# Notebook: a minibinder on a viral helix-turn-helix protein

The target was a helix-turn-helix DNA-binding protein from Vendettavirus, possibly one domain of a longer chain. Proteins of this class typically use a helix to read DNA.

Target sequence: MLEIPRDVMRLVESNVITLSDLGVLVVLSAIADEAGRVVRSYRDLAVLCGYRKSDSVAERLRSLESAGLIEREGRTGFRGERFANMYQLTYEGAQSV

The binder was an 85-residue minibinder, and the work began from this design.

Starting binder sequence: MSREERERLIRDINESITNYLKAGYDLIFFQVAGSLSSNDIQSVNLVFAKPSKSGESFIFEPAIFLPKLNPEESLRKAEEIARSN

Predicted structure:
Amino acid sequence: MLEIPRDVMRLVESNVITLSDLGVLVVLSAIADEAGRVVRSYRDLAVLCGYRKSDSVAERLRSLESAGLIEREGRTGFRGERFANMYQLTYEGAQSV
Amino acid sequence: MSREERERLIRDINESITNYLKAGYDLIFFQVAGSLSSNDIQSVNLVFAKPSKSGESFIFEPAIFLPKLNPEESLRKAEEIARSN
Repeated sequence: MLEIPRDVMRLVESNVITLSDLGVLVVLSAIADEAGRVVRSYRDLAVLCGYRKSDSVAERLRSLESAGLIEREGRTGFRGERFANMYQLTYEGAQSV
Repeated sequence: MSREERERLIRDINESITNYLKAGYDLIFFQVAGSLSSNDIQSVNLVFAKPSKSGESFIFEPAIFLPKLNPEESLRKAEEIARSN
């Protein structure tokens, strides 16, 4: 069972984010660790969210970031290789107590 | 996927929707990678929502279907994804 504060739903009601954005946030929240962090590629997230193309989920993630619901951090390896992004959930209650 | 596999998937989706609606949830998100009218379905994601008793939050239930795997394999994969975080 996943609880998300009503304030997030107000963002949907006021058109700050879409229902599609909320759907992605719910998937992130469901797979996040106890600290509210998710480490996944765009491709993995696309599969979990029901998108054929990773660009579609990337757009949803940018909307969530702009709304202050997640923070994204790019990770780069020692030799310049890219690791999967880390997403930090930032809405109230995202972390387990 | 076979026609039989697609029909089973659709039945499972309908059962999920029916059960969550009976439990007081609304279906707020329904996304398909592929087409339910074809045998080329990569994934289906449903999200159900209802308000909490206090009204301070909403309760969400995602239902993720990965039809390239049988139901047991789909459950194991979903659990593996959850644990890998």

Every structure and every binding outcome here was computed, none measured, so whether any of these designs really binds is unknown.

The site on the target had three parts. A short N-terminal strand (L2 to P5) offered an edge for pairing. Helices supplied a mostly nonpolar face that included M9, L19, L22, V26 and V27. A loop at G50, Y51 and R52 closed the far side. The binder met these with three strands: strand 3 ran along the target's N-terminal strand, strand 1 reached the G50 loop, and strand 2 lay near V47 to C49.

## Strand 3 along the target's N-terminal strand

The first variant carried F58V. In the template, F58 on strand 3 shared a backbone-to-backbone hydrogen bond with the target's I4, and its ring lay against R6 and M9. If the binder is given F58V, it will likely bind the target no differently, so the template stayed as it was. V58 kept the bond to I4 and the contact with M9 but lost R6. A smaller nonpolar side chain was probably enough beside M9.

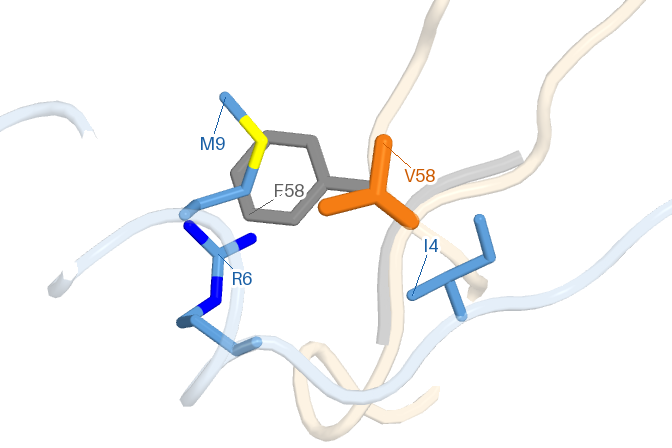
F58V in close-up, with the old side chain in gray, the new one in orange and target residues I4, R6 and M9 in blue. Here and below, any dashes link polar atoms that lie close in one sampled model; the text counts only contacts that most of the models share.

The next variant moved to strands 1 and 2 with Q31E/S35G/N45I. Q31 touched the target's C49, G50 and Y51; N45 made a side-chain hydrogen bond to the backbone of L48 and sat against C49; S35 had no lasting contact. Introduced into this binder, the trio was a predicted setback for binding, and it was dropped. The modelled pose was too uncertain to read new contacts from. The added negative charge at 31 may have hurt, but three edits together could not be told apart.

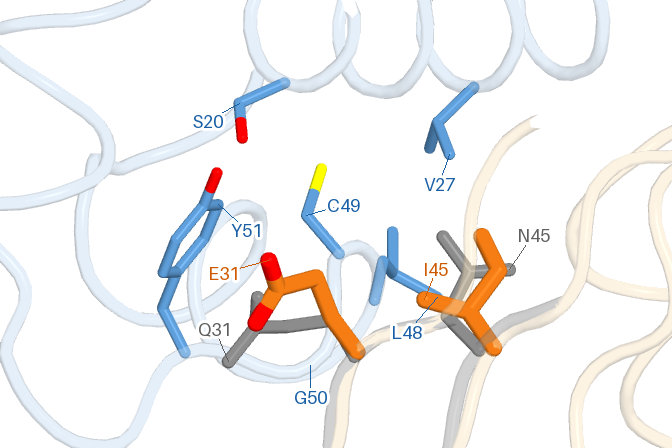
Q31E and N45I in close-up, with target residues S20, V27, L48, C49, G50 and Y51.

F58Y/E61R/N85F returned to strand 3 and added the C-terminal tail. F58 had the contacts already described, E61 only grazed the target's M1, and N85 touched nothing steadily. With the template as the baseline, the set was predicted to keep affinity for the target level, and the template stood. Y58 held the I4 bond and the contacts with R6 and M9, and gained a hydrogen bond to R6, while G55 lost its own backbone bond to R6. That exchange may explain the even result. R61 still only grazed M1, and F85 came lightly near D33 and V39.

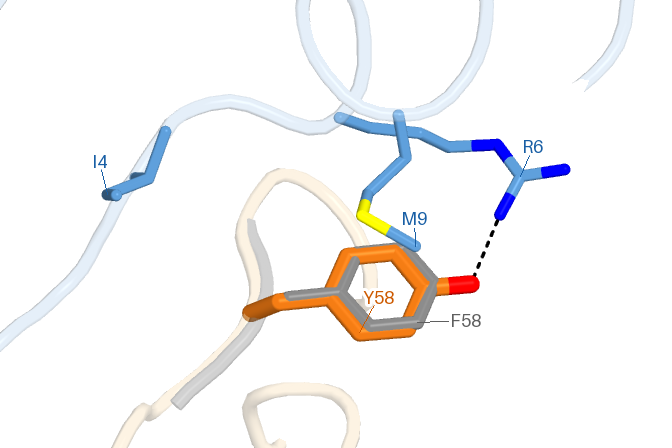
F58Y in close-up, with target residues I4, R6 and M9.

N85L then tested the tail alone. N85 had no steady partner on the target. On the matter of N85L, predicted binding was unaffected, and the edit was not kept. L85 found no steady partner either, which fits a position that lies outside the interface.

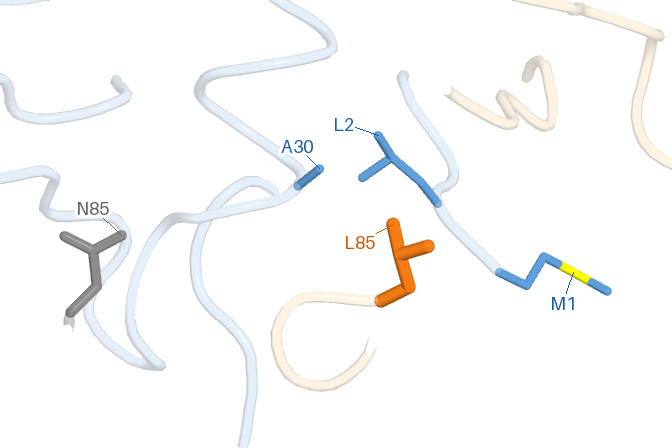
N85L in close-up, with the old binder laid onto the new pose and target residues M1, L2 and A30 drawn.

## Strand 1 over the target's helices

F29M/V32Q/P51S changed two places on strand 1 and one on strand 2. F29 lay against the target's S20, G23 and Y51; V32 brushed G50, and P51 brushed R6. If the binder is given these three, it will likely bind the target no differently, and the template was unchanged. M29 kept only G23, while Q32 and S51 brushed the same residues as before. The aromatic ring at 29 was apparently not essential.

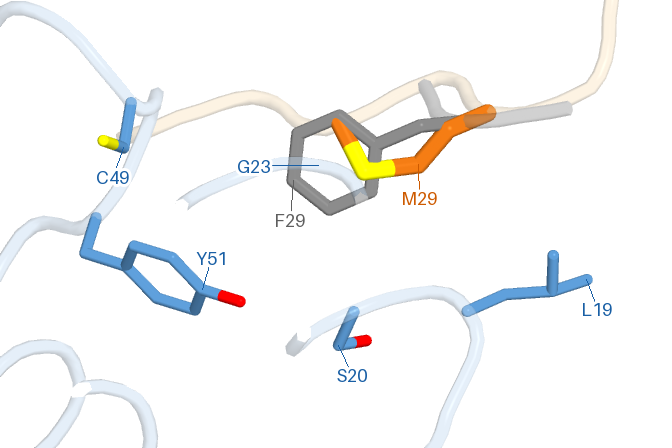
F29M in close-up, with target residues L19, S20, G23, C49 and Y51.

I28L/F29S/V32E went further along the same strand. I28 rested on the target's L22, with F29 and V32 placed as before. Introduced into this binder, the set was a neutral change for predicted binding, and it was set aside. L28 shifted to L19, S29 made only slight contact there, and E32 still grazed G50. Even a small polar side chain at 29 was tolerated in this company, perhaps because the ring had contributed little.

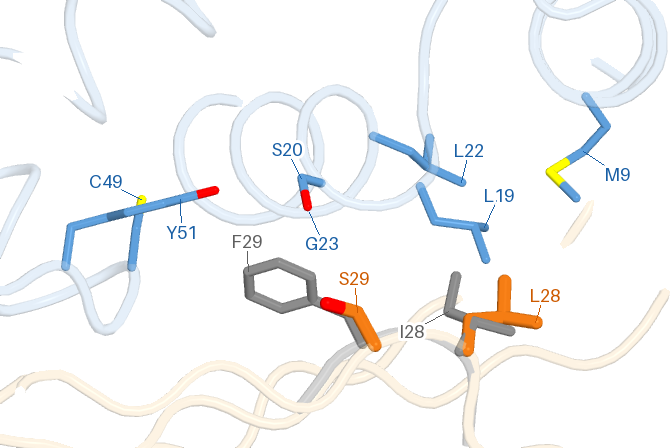
I28L and F29S in close-up, with target residues M9, L19, S20, L22, G23, C49 and Y51.

## Strand 3 again, from S57 to F58

S57V replaced a serine that hydrogen-bonded to the target's E3. With the template as the baseline, S57V was predicted to leave affinity for the target where it was, and the serine stayed. V57 gave up that bond and lay against E3, I4 and P5 instead; G55 lost its backbone bond to R6, and I59 its contact with E3. The new nonpolar contact probably offset what was lost.

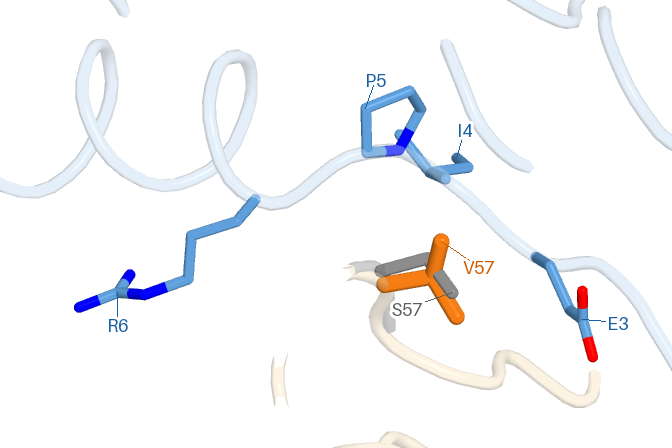
S57V in close-up, with target residues E3, I4, P5 and R6.

Q31Y/Q42Y/F58D joined all three strands in one variant. Q31 touched C49, G50 and Y51; Q42 on strand 2 grazed R52; F58 paired with I4 and covered R6 and M9. On the matter of this set, predicted binding suffered badly, and the template was retained. The model gave no pose firm enough to show new contacts. Aspartate's charge would suit the nonpolar M9 poorly, but the tyrosines may share the blame.

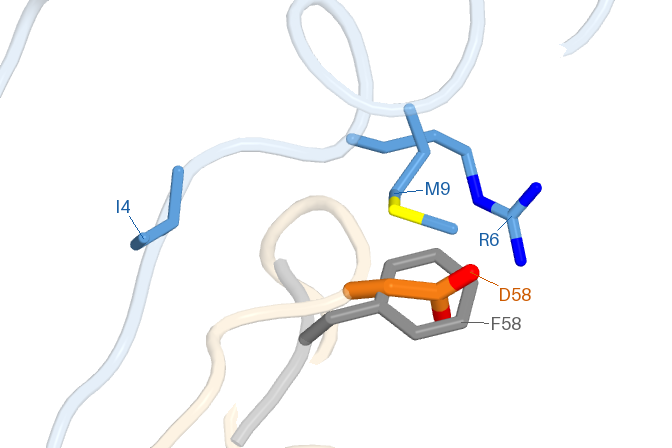
F58D in close-up, with the variant laid onto the earlier design's pose and target residues I4, R6 and M9 drawn.

## Strand 1 at the G50 loop

A33F put a large ring where a methyl group had been. A33 shared a backbone-to-backbone hydrogen bond with the target's G50 and sat closely on G50, Y51 and R52. If the binder is given A33F, it will likely bind the target worse, so alanine was kept. No trustworthy pose came back. The likely reason is size: phenylalanine is far bulkier than alanine, and the loop was already close.

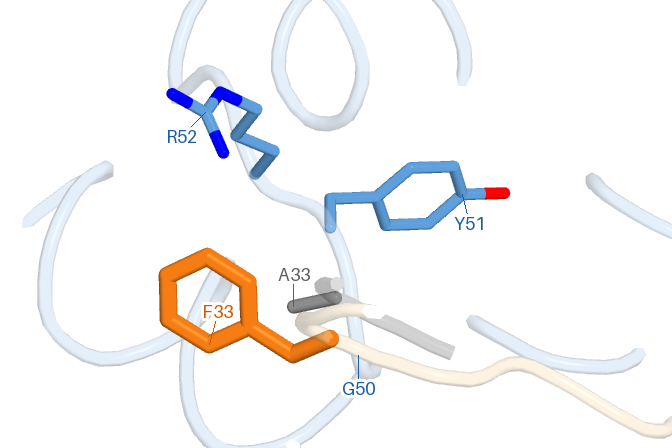
A33F in close-up, with target residues G50, Y51 and R52.

Q31E was next tried alone. The glutamine's neighbors were again C49, G50 and Y51. Introduced into this binder, Q31E was a predicted setback for binding, and the template kept its glutamine. The new contacts could not be read with confidence. Since the two side chains are nearly the same size, the negative charge is the likeliest cause. This edit alone was therefore enough to weaken the design, though the earlier trio's other two edits remained unjudged.

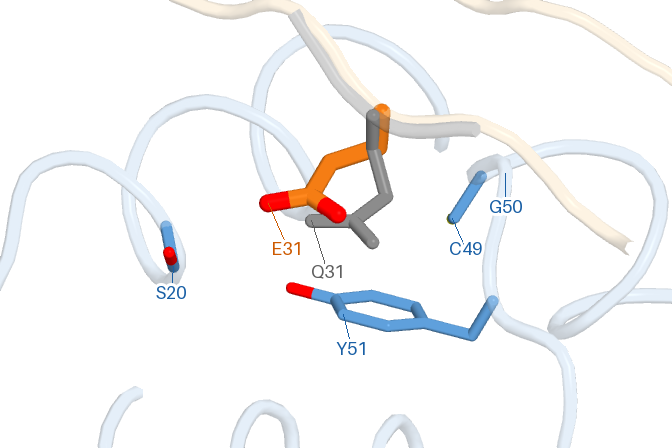
Q31E in close-up, with target residues S20, C49, G50 and Y51.

A33V/E56R/P62F spread over three places. A33 held the G50 loop, E56 paired backbone to backbone with the target's R6, and P62 on strand 3 lay on V26. With the template as the baseline, the set was predicted to lower affinity for the target sharply, and none of it was carried forward. The pose was again unreliable. Valine's extra bulk at 33 may have crowded the loop, but the other two edits could have done the damage.

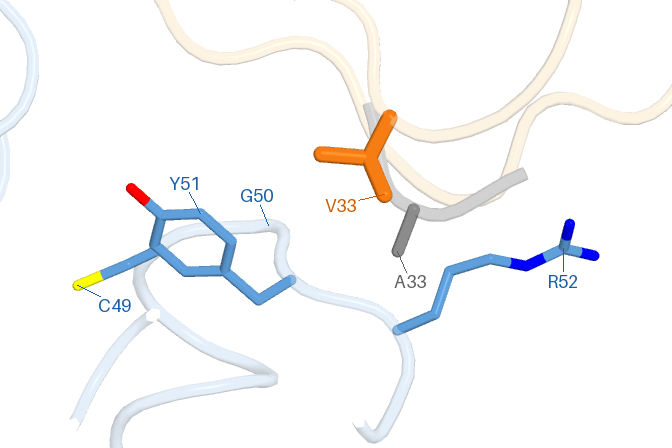
A33V in close-up, with target residues C49, G50, Y51 and R52.

## The outer loop and the middle of strand 2

L69Q lay in a loop away from the target, where L69 had no steady contact. On the matter of L69Q, predicted binding improved, and the edit became part of the template. Q69 touched nothing on the target either, so the contacts do not explain the gain. Glutamine may simply suit an exposed loop better than leucine.

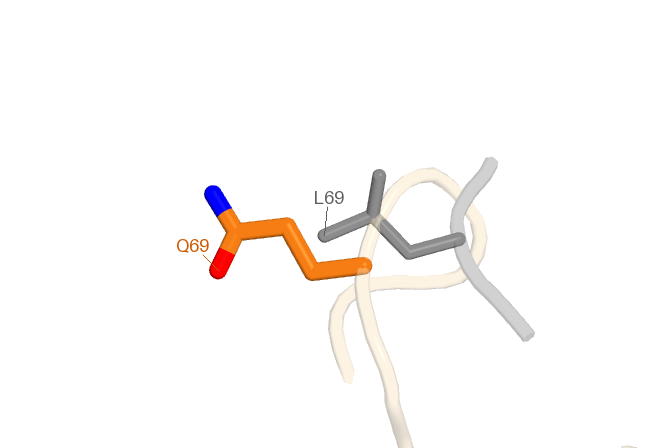
L69Q in close-up, with no target residue near enough to be drawn.

N45L followed on strand 2. In the updated template, N45 lay against the target's C49. If the binder is given N45L, it will likely bind the target much better, and L45 was carried forward. It kept C49 and added V27, while F29 picked up L19. A nonpolar side chain probably suits the nonpolar V27 better than asparagine's polar one.

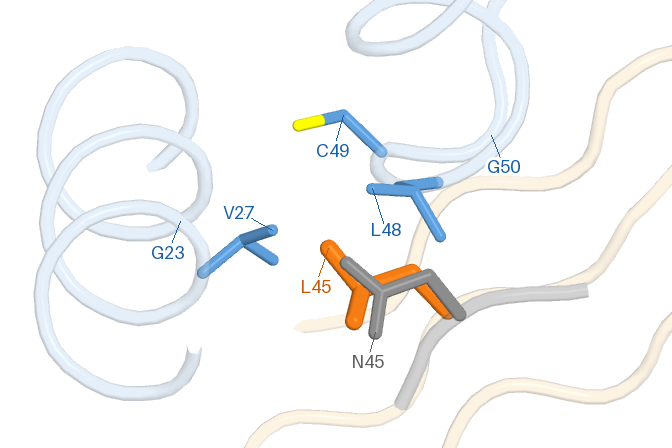
N45L in close-up, with target residues G23, V27, L48, C49 and G50.

## The nonpolar center of strand 3

F58G/F60W/E61Y altered three neighbors. F58 had its usual place by I4, R6 and M9. F60 paired backbone to backbone with L2 and covered L2, I4, M9, L22 and V26, while E61 grazed M1. Introduced into this binder, the set was a severe predicted setback for binding, and the template was left alone. No dependable contacts could be read. Glycine has no side chain to cover M9, which may have cost something, but the three edits cannot be separated.

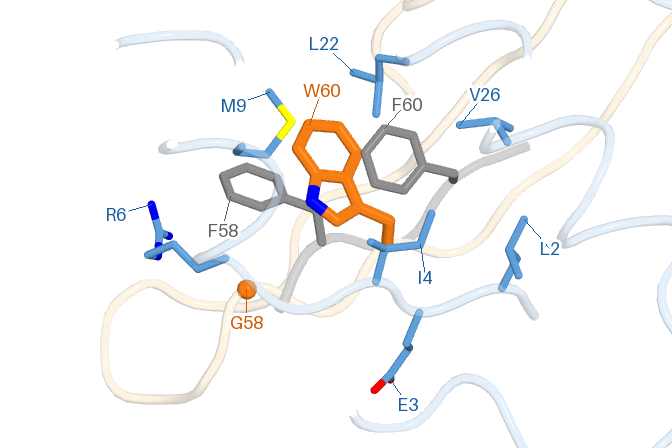
F58G and F60W in close-up, with the variant laid onto the earlier design's pose and target residues L2, E3, I4, R6, M9, L22 and V26 drawn.

F60E tested the central position alone, replacing the ring that covered those same five nonpolar residues. With the template as the baseline, F60E was predicted to lower affinity for the target greatly, and the phenylalanine stayed. The pose was not reliable. A charged side chain among such neighbors would probably pay heavily for losing water.

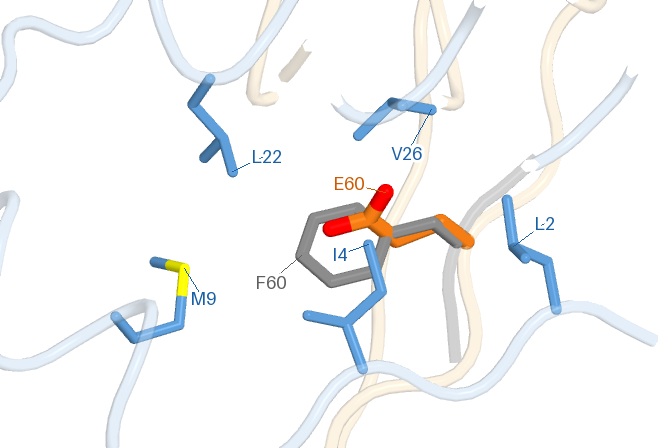
F60E in close-up, with the variant laid onto the earlier design's pose and target residues L2, I4, M9, L22 and V26 drawn.

Q31V/G34D/I59L combined strand 1, its following loop and strand 3. Q31 now touched G50 and Y51, G34 grazed R52, and I59 lay on M1 and E3. On the matter of this set, predicted binding suffered greatly, and it was discarded. The model offered no settled pose. Valine lacks glutamine's polar group, a possible loss at 31, but nothing here isolates it.

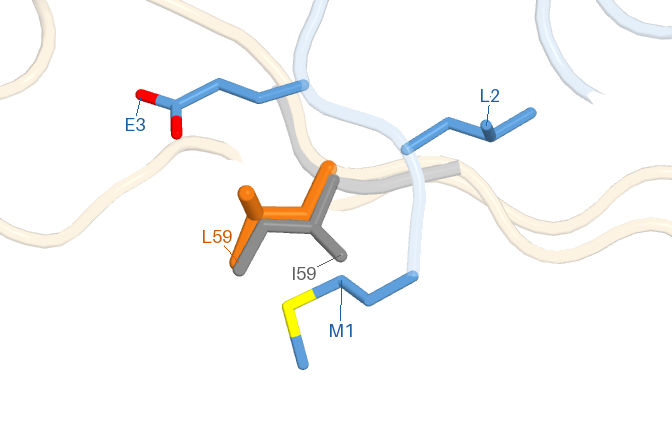
I59L in close-up, with target residues M1, L2 and E3.

## Strand 1, helix 2 and the rim by R52

F29N/S74P/K77R paired a strand 1 edit with two on helix 2. F29 lay on the target's L19, S20 and G23; S74 and K77 had no steady contact. If the binder is given these three, it will likely bind the target better, and all were carried forward. N29 only skimmed L19 and S20, P74 and R77 stayed clear of the target, and P62 lost A30. Q31, however, gained a side-chain hydrogen bond to the backbone of G50. That bond may have helped, but the gain belongs to the set as a whole.

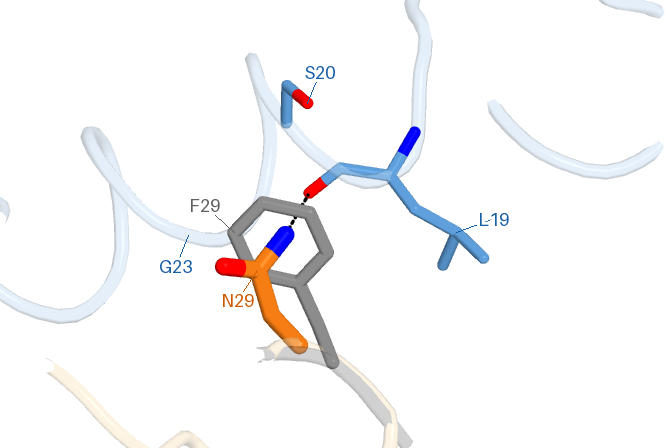
F29N in close-up, with target residues L19, S20 and G23.

Q42E changed the rim of strand 2, where Q42 grazed the target's R52. Introduced into this binder, Q42E was a neutral change for predicted binding, and the glutamine remained. E42 formed salt bridges with R43 and R52, as its charge would suggest. Their benefit was perhaps offset by the cost of stripping water from charged groups.

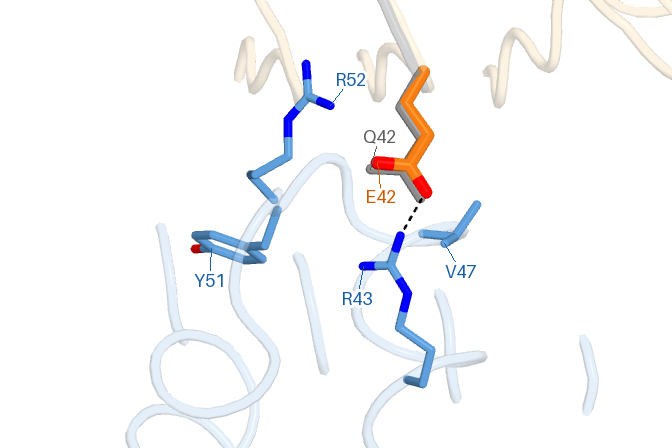
Q42E in close-up, with target residues R43, V47, Y51 and R52.

## The final design

The overall best was the template carrying L69Q, N45L and F29N/S74P/K77R, predicted to bind far better than the starting design, with a confidently modelled interface.

Final binder sequence: MSREERERLIRDINESITNYLKAGYDLINFQVAGSLSSNDIQSVLLVFAKPSKSGESFIFEPAIFLPKQNPEEPLRRAEEIARSN

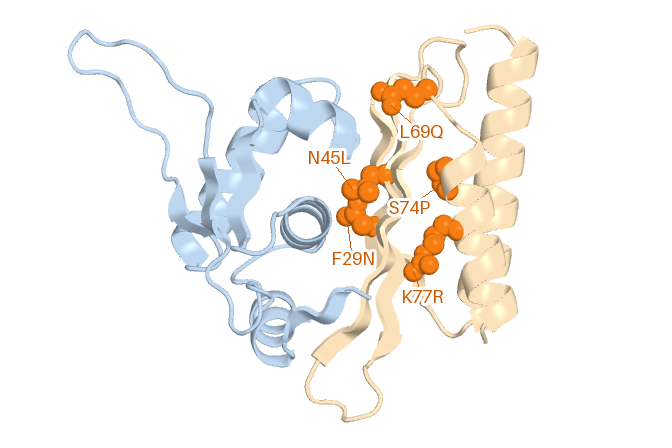
The whole final complex, with the target in pale blue, the binder in pale orange and the side chains that differ from the start as orange spheres.

## What this target wants from a binder

The predictions favor a strand that pairs with the target's N-terminal strand and places nonpolar side chains over its helices. F60 is the center of that contact, and a charge there was strongly disfavored; tryptophan was tried only in a losing set. At 58, phenylalanine and valine served about equally, and tyrosine held up in company. Aspartate and glycine appeared only in sets that failed badly, so they are suspects rather than proven faults.

At the G50 loop, the predictions favor a small residue at 33 and a neutral, polar glutamine at 31. Phenylalanine at 33 and glutamate at 31 each weakened predicted binding alone. Valine at 33, and tyrosine or valine at 31, fell within losing sets.

Position 45 favors leucine, facing V27 and C49; isoleucine there was never tested apart from Q31E. Position 29 is forgiving, since methionine and serine were tolerated in sets and asparagine belonged to an improving one. Position 57 accepted either a polar or a nonpolar side chain, and 42 accepted glutamine or glutamate, a reminder that new salt bridges need not add predicted affinity. Finally, L69Q improved the prediction without touching the target, so residues outside the interface deserve attention too.